Side-chain substitutions in a nanobody against a BD-FAE-like domain-containing protein

The site on this BD-FAE-like domain-containing protein from Bacillota posed a problem of mixed chemistry. Its helices and loops presented lysine, arginine, aspartate and serine among aromatic and aliphatic side chains, so a binder had to cover nonpolar surface while leaving polar groups with partners or access to water. The binder was a 115-residue nanobody (VHH). All structures and binding outcomes described here were computed, not measured.

Target sequence: MALKLYNGFMRSNQIQIDASGGTIMKELLNIVYDESHPGSCSLDMYLPDTDSPCPVFIFFHGGGIEGGSKDVSEDLKNLSSRKIALVSVEYRMYPDAKYPEFIEDAANAIYFVKKYGITNKLFSEIFVGGSSAGAYLALMNYFDSRYLGKYSISPNSITGWIFDAGQPTVHFNVLRERGLDSRLVRIDEAAPIYFVDHDIDPSYQSRLLFITAENDIPNRFEQTKLLLKTMEQYNYDMSKVDFKLMIGCTHCSYPIGDIISDFIFKASK

Starting nanobody sequence: QLQLVESGGGLVQAGGSMRLSCAASRNLIDFALGWHRQAPGKQRELVAKILGYYIEYADSVKGRFTISRDNTKNTVYLQMNSLKVEDTAVYYCAATDTDTFEEYWGQGTQVTVSS

Structure prediction before any mutation:
């Protein structure tokens, strides 16, 4: 189907003003990206005050696909000071949703933001990522090209992807949904690493950033290393793949805003 | 600019088969590719779409039509089997830029299915 841009976005406009009375950024809260699920499929946009299109970072929160929210930390809000727009996404979660609905919601949100940016001439480049469970959603959308392909989006047409402590195997709560021990390691179509041999083209590869803590969730570091080594064996362009180990840290216990903004700056030019 | 040229259309008896081809003027790696059709007096409708491992078919053609691509030849194909009179239409090749969503269309090729 040929894509038609939608002109019926729900908007909530808020303007942040500094102590001098100047506009710092614009907040557009609770924009629905799926009218079939308006309470759980919404997003917030934080748009910097700029005269020209800027990069956008689309962020998926963590919380095991059963908790957390699109509420944004000050760490992430500070992306606007470097002229990076932030979109924080709410998606359907357990127990009201099941695999693969939350992955489909992430793809739908990416599509919505891309259309919004085209219609409003806002975004120069798109970056997608998440922390923990949100990184799992991002990993699935990057490695299984079918989710974004539905919307005529190639994962590698996205300028860059950020995977903060994501699980590259079947997510532990997807295992729990199946009635399995959540500590198991499984690889099938619900695992990002399952698709590592699909759609490889080093001439059109996105820039990728992987972040893990030294003392992350058991075997998360090792799973990430396995994914990275497997990508290398399949001739991914590893010069476009960055890995950041957070020494002495535990799962998602560190600020990521500066790491993200540095990556976006490097990847944008 | 991307130019798309369809070929392979014509007259075919009901129950027969036909293969449409769409040659592109450049590499198609960054494009979602598809076939659409427009019967007389009707709106253009999607027949099949392909991007990576994602493939979509209109319900009316599932099991009878197969979309495929050959990136080395910059070509997309539509294999049409078990053709019906209601498949009679002008068939258009389409490509959507995966970055800009800009659409490119061929001029169309007539497929006529006789009973």
């Amino acid at each position: 189907m040929a894509l038609k841009l939608y002109n019926g976005f729900m908007r909530s406009n808020q303007i942040q003003i500094d102590a001098s009375g100047g506009t710092i950024m614009k907040e557009l809260l609770n924009i629905v990206y799926d009218e079939s699920h308006p309470g759980s499929c919404s997003l917030d946009m934080y748009l910097p005050d700029t005269d020209s299109p800027c990069p956008v970072f689309i962020f998926f929160h963590g919380g095991g696909i059963e908790g957390g929210s699109k509420d944004v930390s000050e760490d992430l809000k500070n992306l606007s000071s470097r002229k990076i727009a932030l979109v924080s996404v709410e998606y359907r979660m357990y127990p009201d949703a099941k695999y693969p609905e939350f992955i489909e919601d992430a793809a739908n949100a990416i599509y919505f933001v891309k259309k919004y940016g085209i219609t409003n001439k806002l975004f120069s480049e798109i970056f997608v990522g998440g922390s923990s469970a949100g990184a799992y959603l991002a990993l699935m959308n990057y490695f299984d090209s079918r989710y974004l392909g539905k919307y005529s989006i190639s994962p590698n047409s996205i300028t860059g992807w950020i995977f903060d402590a994501g699980q590259p195997t079947v997510h532990f709560n997807v295992l729990r949904e199946r009635g399995l021990d959540s500590r198991l390691v499984r690889i099938d179509e619900a695992a990002p690493i399952y698709f590592v041999d699909h759609d490889i083209d080093p001439s059109y590869q996105s820039r990728l950033l992987f972040i893990t803590a030294e003392n992350d969730i058991p075997n998360r570091f090792e799973q990430t290393k396995l994914l990275l080594k497997t990508m290398e064996q399949y001739n991914y362009d590893m010069s476009k793949v960055d890995f950041k180990l957070m020494i002495g840290c535990t799962h998602c216990s560190y600020p990521i805003g500066d790491i993200i903004s540095d990556f976006i700056f490097k990847a944008s030019k | 600019q991307l130019q798309l040229v369809e070929s392979g259309g014509g007259l075919v008896q009901a129950g027969g088969s036909m293969r449409l081809s769409c040659a592109a003027s450049r590499n198609l790696i960054d494009f979602a590719l598809g076939w659409h059709r427009q019967a007389p007096g009707k709106q253009r409708e999607l027949v099949a779409k392909i991007l990576g491992y994602y493939i979509e078919y209109a319900d009316s053609v599932k099991g009878r039509f197969t979309i495929s691509r050959d990136n080395t030849k910059n070509t997309v194909y539509l294999q049409m089997n078990s053709l019906k009179v209601e498949d009679t239409a002008v068939y258009y090749c389409a490509a959507t830029d995966t970055d800009t969503f800009e659409e490119y269309w061929g001029q169309g090729t007539q497929v006529t299915v006789s009973s």

Residues were numbered sequentially along each chain, not by an antibody scheme. In the starting model, the binder's CDR1 lay against target Tyr204 and Ser152, CDR2 ran along target residues from Arg146 to Ile153, and CDR3 reached the target helix bearing Tyr111, Lys114 and Ile118. Each mutant was made from, and compared with, the best design so far, termed the parent.

1. When G52Q and T100L were made together, the binder was predicted to bind worse. In CDR2, Gly52 had only grazed target Ser145 and Asp199, whereas Gln52 hydrogen-bonded to target Ser154 and rested on Tyr204. In CDR3, Leu100 brushed target Ile118 as lightly as threonine had. Binder Phe101 gained contact with target Lys115, but binder Tyr53 lost its packing on target Arg146, as did binder Thr98 on target Ser152 and Ser154. These losses may have outweighed the gains, although neither substitution could be blamed alone. The parent was kept.

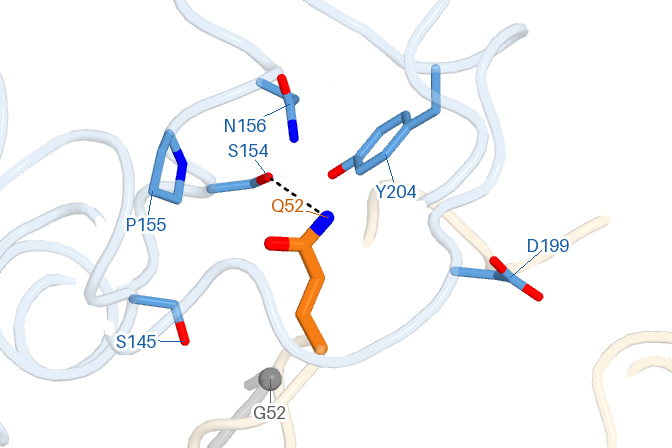
G52Q near target Ser145, Ser154, Asp199 and Tyr204, with the old side chain in gray, the new one in orange and target residues in blue. Dashes in these pictures mark polar contacts in a single prediction; the text follows the consensus of the predictions, so the two can differ.

2. According to the prediction, the Y54R mutant bound far worse than the parent. Tyr54 in CDR2 had lain against target Arg146, Gly149 and Lys150, and the mutant could not be placed reliably on the target. Arginine plausibly both removed a flat packing surface and brought positive charge between two basic residues. The substitution was discarded.

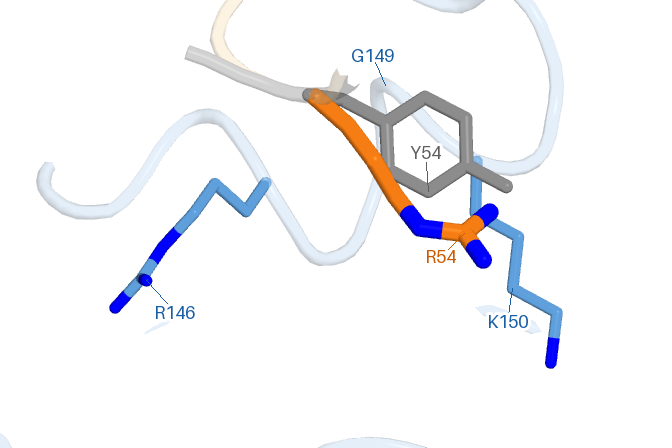
Y54R laid onto the parent's pose, with target Arg146, Gly149 and Lys150.

3. With I29W, the binder was expected to bind about as tightly as before. Ile29 in CDR1 had packed against target Tyr204, and tryptophan kept that contact while extending to target Asp201. Binder Phe101 also gained target Lys115. The added contact brought no evident benefit, and Ile29 was retained.

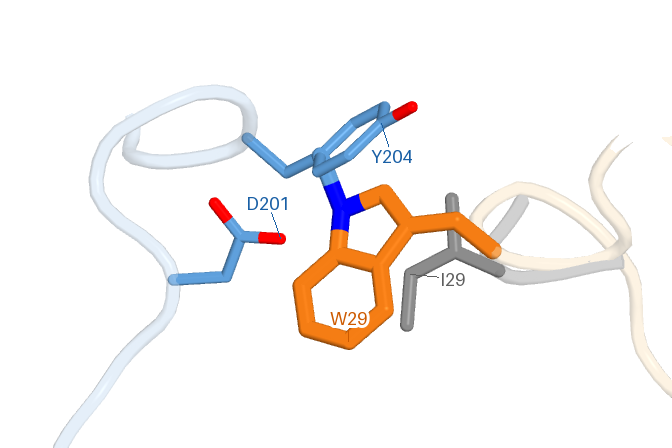
I29W with target Asp201 and Tyr204.

4. K49W and F101E together greatly weakened predicted binding, leaving no dependable model of the complex. Lys49 in CDR2 had hydrogen-bonded to target Ser152 and the Lys150 backbone, while Phe101 in CDR3 had nestled among target Tyr111, Lys114, Ile118, Ser152 and Ile153. A bulky indole probably could not reproduce the lysine's bonds, and a carboxylate would be costly to bury against nonpolar groups. Either change could have been responsible, and both were dropped.

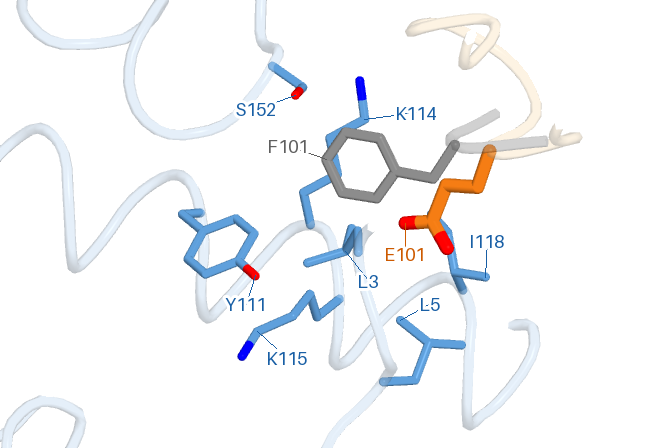
F101E laid onto the parent's pose, with target Tyr111, Lys114, Lys115, Ile118 and Ser152.

5. In silico, E103T did not appreciably alter affinity. Neither glutamate nor threonine at this CDR3 position made a lasting contact with the target, which probably explained why losing the charge mattered little. The parent was kept.

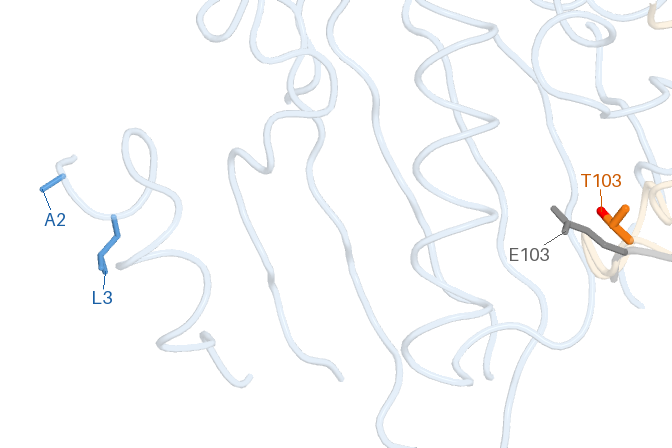
E103T with target Ala2 and Leu3.

6. When D99E was made, the binder was predicted to bind worse. Both residues at this CDR3 position hydrogen-bonded through their backbone to target Lys114, and they differed by only a methylene group. The contacts did not explain the loss, and Asp99 stayed.

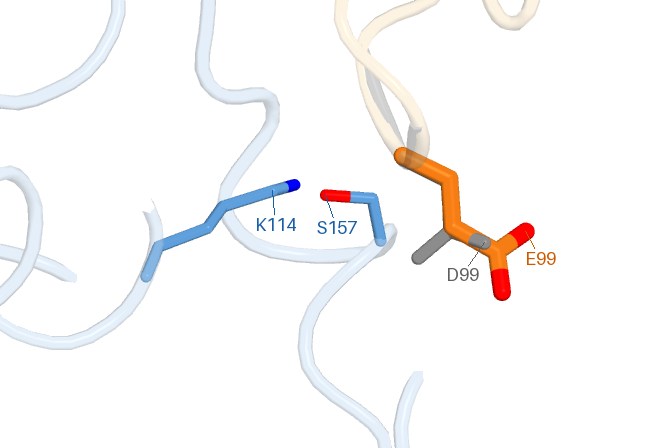
D99E with target Lys114 and Ser157.

7. According to the prediction, the mutant carrying G52I and T96K bound much as the parent did. Binder Ile52 packed against target Ser145 and Ser154, where glycine had offered little, and Lys96 in CDR3 firmed up the threonine's marginal contact with target Ser152. Binder Tyr53, however, lost its packing on target Arg146. Gains and losses may have cancelled, and neither substitution was adopted.

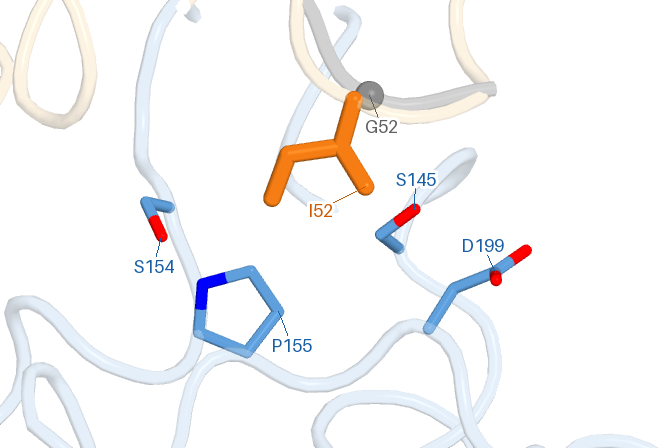
G52I with target Ser145, Ser154, Pro155 and Asp199.

8. With D30R, the binder was expected to bind more tightly. This CDR1 residue lay against target Tyr204 both before and after, so no new contact accounted for the gain. Arginine may have suited the aromatic ring better, or the charge reversal may have suited a region containing target Asp201. This mutant became the parent.

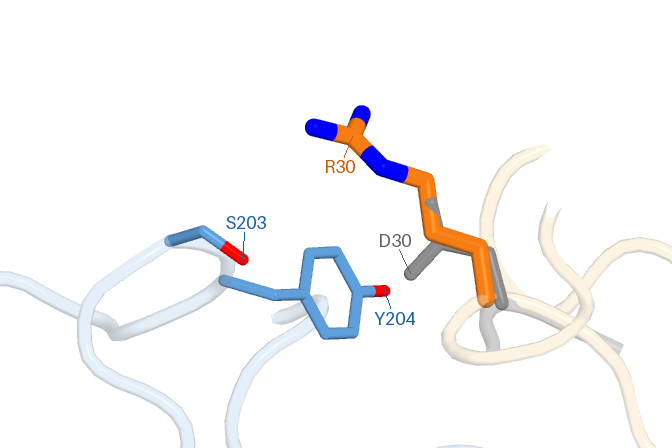
D30R with target Ser203 and Tyr204.

9. G52E and F101W together strengthened predicted binding. Unlike glycine, binder Glu52 packed against target Ser145 and hydrogen-bonded to Ser154. In the parent, Phe101 had contacted target Tyr111, Lys114, Ser152 and Ile153. Tryptophan kept these, added target Lys115 and Ile118, and hydrogen-bonded to the Ser152 backbone, consistent with its larger ring and NH donor. Binder Tyr53 also gained packing on target Phe195 and a hydrogen bond to Asp197. The benefit could not be assigned to either substitution, and a bond to target Ser154 had also appeared in the weaker mutant 1. Both were carried forward.

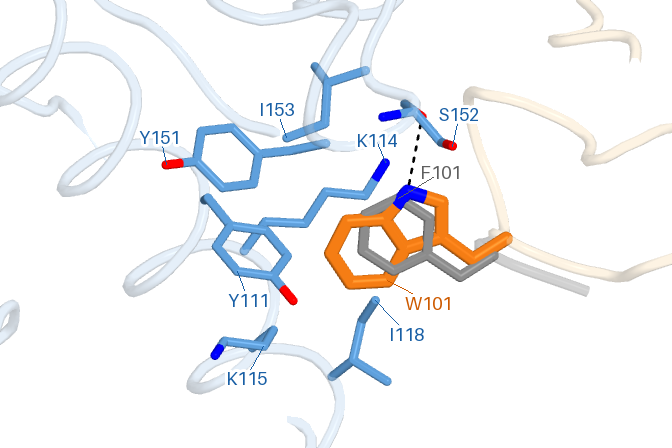
F101W with target Tyr111, Lys114, Lys115, Ile118, Ser152 and Ile153.

10. In silico, Y53R raised affinity. Like the tyrosine, binder Arg53 packed against target Arg146 and Phe195, hydrogen-bonded to the Phe195 backbone, and bonded through its own backbone to target Ser145. The hydrogen bond to target Asp197 became a salt bridge, while contact with target His198 disappeared. Binder Ala32 and Thr98 also ceased to pack on target Ser152. The charge pair was one possible reason for the gain, and the easier fit of a flexible chain was another. This mutant became the parent.

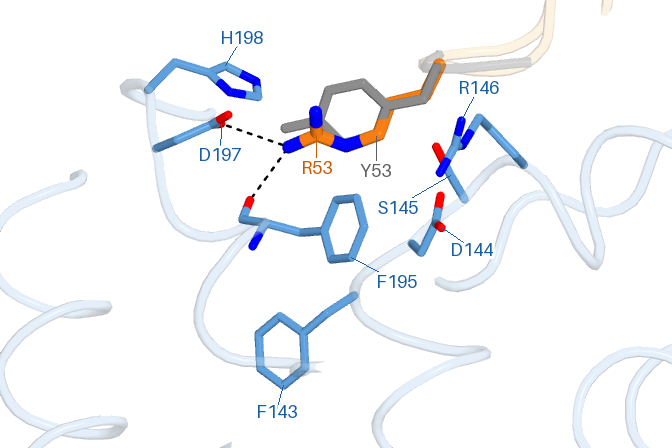
Y53R with target Ser145, Arg146, Phe195, Asp197 and His198.

11. When R53L was made, the binder was predicted to bind about equally well. Leucine kept the backbone bond to target Ser145 and the packing on Arg146 and Phe195, but lost the salt bridge to target Asp197 and the bond to the Phe195 backbone. The salt bridge therefore appeared dispensable, and the preceding gain more likely reflected packing without the rigid tyrosine ring. Arg53 was retained.

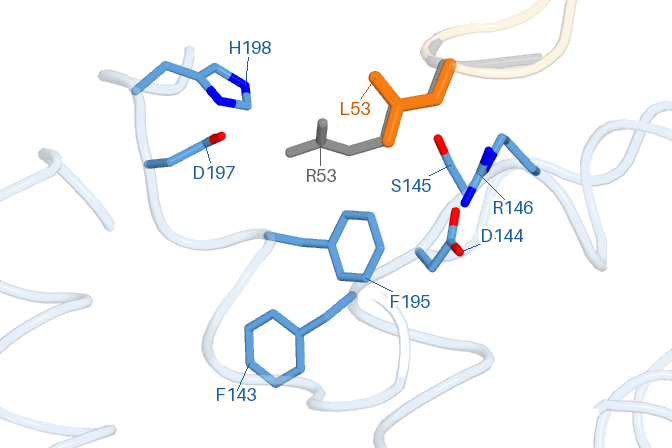
R53L with target Ser145, Arg146, Phe195, Asp197 and His198.

12. According to the prediction, the Y54I mutant bound far worse than the parent. Isoleucine contacted target Ser145 and Arg146 but no longer covered Gly149 and Lys150. Binder Lys49 lost its hydrogen bonds to the backbone of those two residues, and binder Leu51 lost its packing on target Ile153. Together with Y54R, this suggested that the flat tyrosine ring seated CDR2 against the helix where glycine left room. The parent was kept.

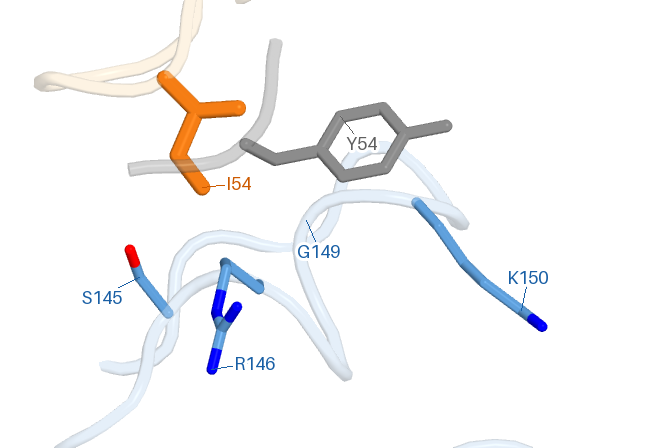
Y54I with target Ser145, Arg146, Gly149 and Lys150.

13. With T98S, the binder was expected to bind about as tightly as the parent. Serine preserved this CDR3 residue's backbone bond to target Lys114, its packing on Ser154 and a bond to Ser157. It exchanged a hydrogen bond to target Tyr204 for bonds to the Ser152 and Ser154 backbone. Binder Ala32 regained target Ser152, while binder Lys49 lost its bond to target Gly149. The two small hydroxyl residues seemed to support comparable networks, and Thr98 stayed.

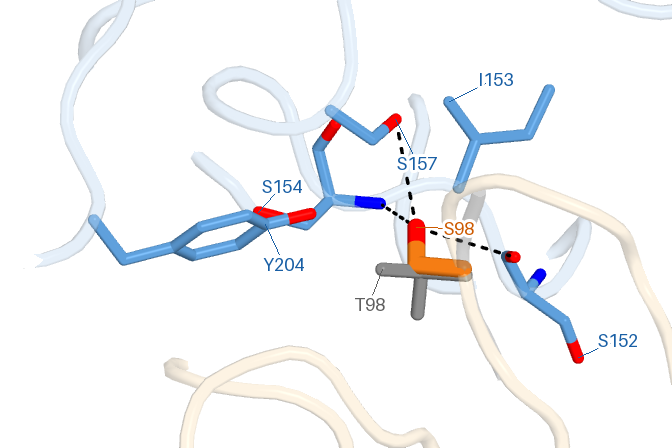
T98S with target Ser152, Ile153, Ser154, Ser157 and Tyr204.

14. A32G left predicted binding essentially unchanged. Ala32 in CDR1 had only skimmed target Ser152, and glycine made no persistent contact. Binder Lys49 lost its hydrogen bonds to target Gly149, Lys150 and Ser152 without evident cost, which suggested that loss of its bonds alone did not explain mutants 4 and 12. The parent was kept.

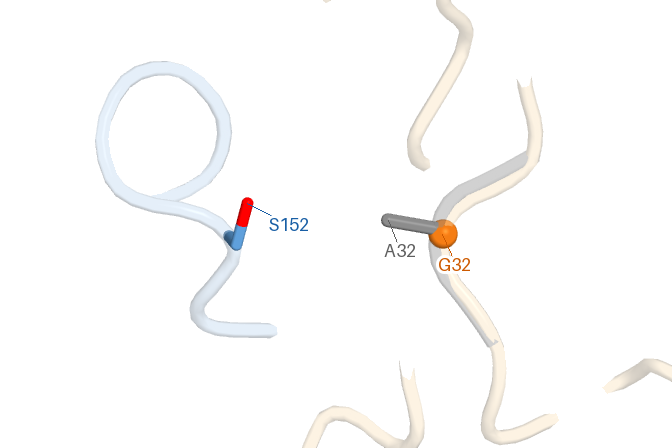
A32G with target Ser152.

The best design overall was mutant 10, which carried D30R, G52E, Y53R and F101W. It was predicted to bind far better than the starting nanobody, and its interface was modelled with confidence.

Final nanobody sequence: QLQLVESGGGLVQAGGSMRLSCAASRNLIRFALGWHRQAPGKQRELVAKILERYIEYADSVKGRFTISRDNTKNTVYLQMNSLKVEDTAVYYCAATDTDTWEEYWGQGTQVTVSS

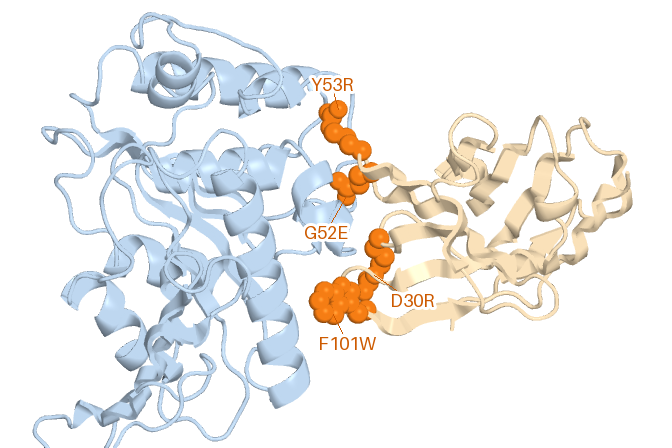
The final complex, with the target in pale blue, the binder in pale orange and the side chains that differ from the start as orange spheres.

Overall, the predictions favored two aromatic anchors on the binder: tyrosine at 54, against target Arg146, Gly149 and Lys150, and a large ring at 101, against target Tyr111, Lys114, Ile118 and Ile153. Tryptophan at 101 was tested and favored only together with glutamate at 52. Arginine was preferred to aspartate at binder position 30, beside target Tyr204. At binder position 53, against target Arg146 and Phe195, arginine was preferred to tyrosine and leucine served about as well. Binder positions 98 and 99 held target Lys114 through their backbone, with threonine or serine accepted at 98 and aspartate preferred at 99. The changes tried at binder positions 29, 32 and 103 made little difference. The predictions argued against arginine or isoleucine at 54, glutamate at 99, and the pairings of K49W with F101E and G52Q with T100L.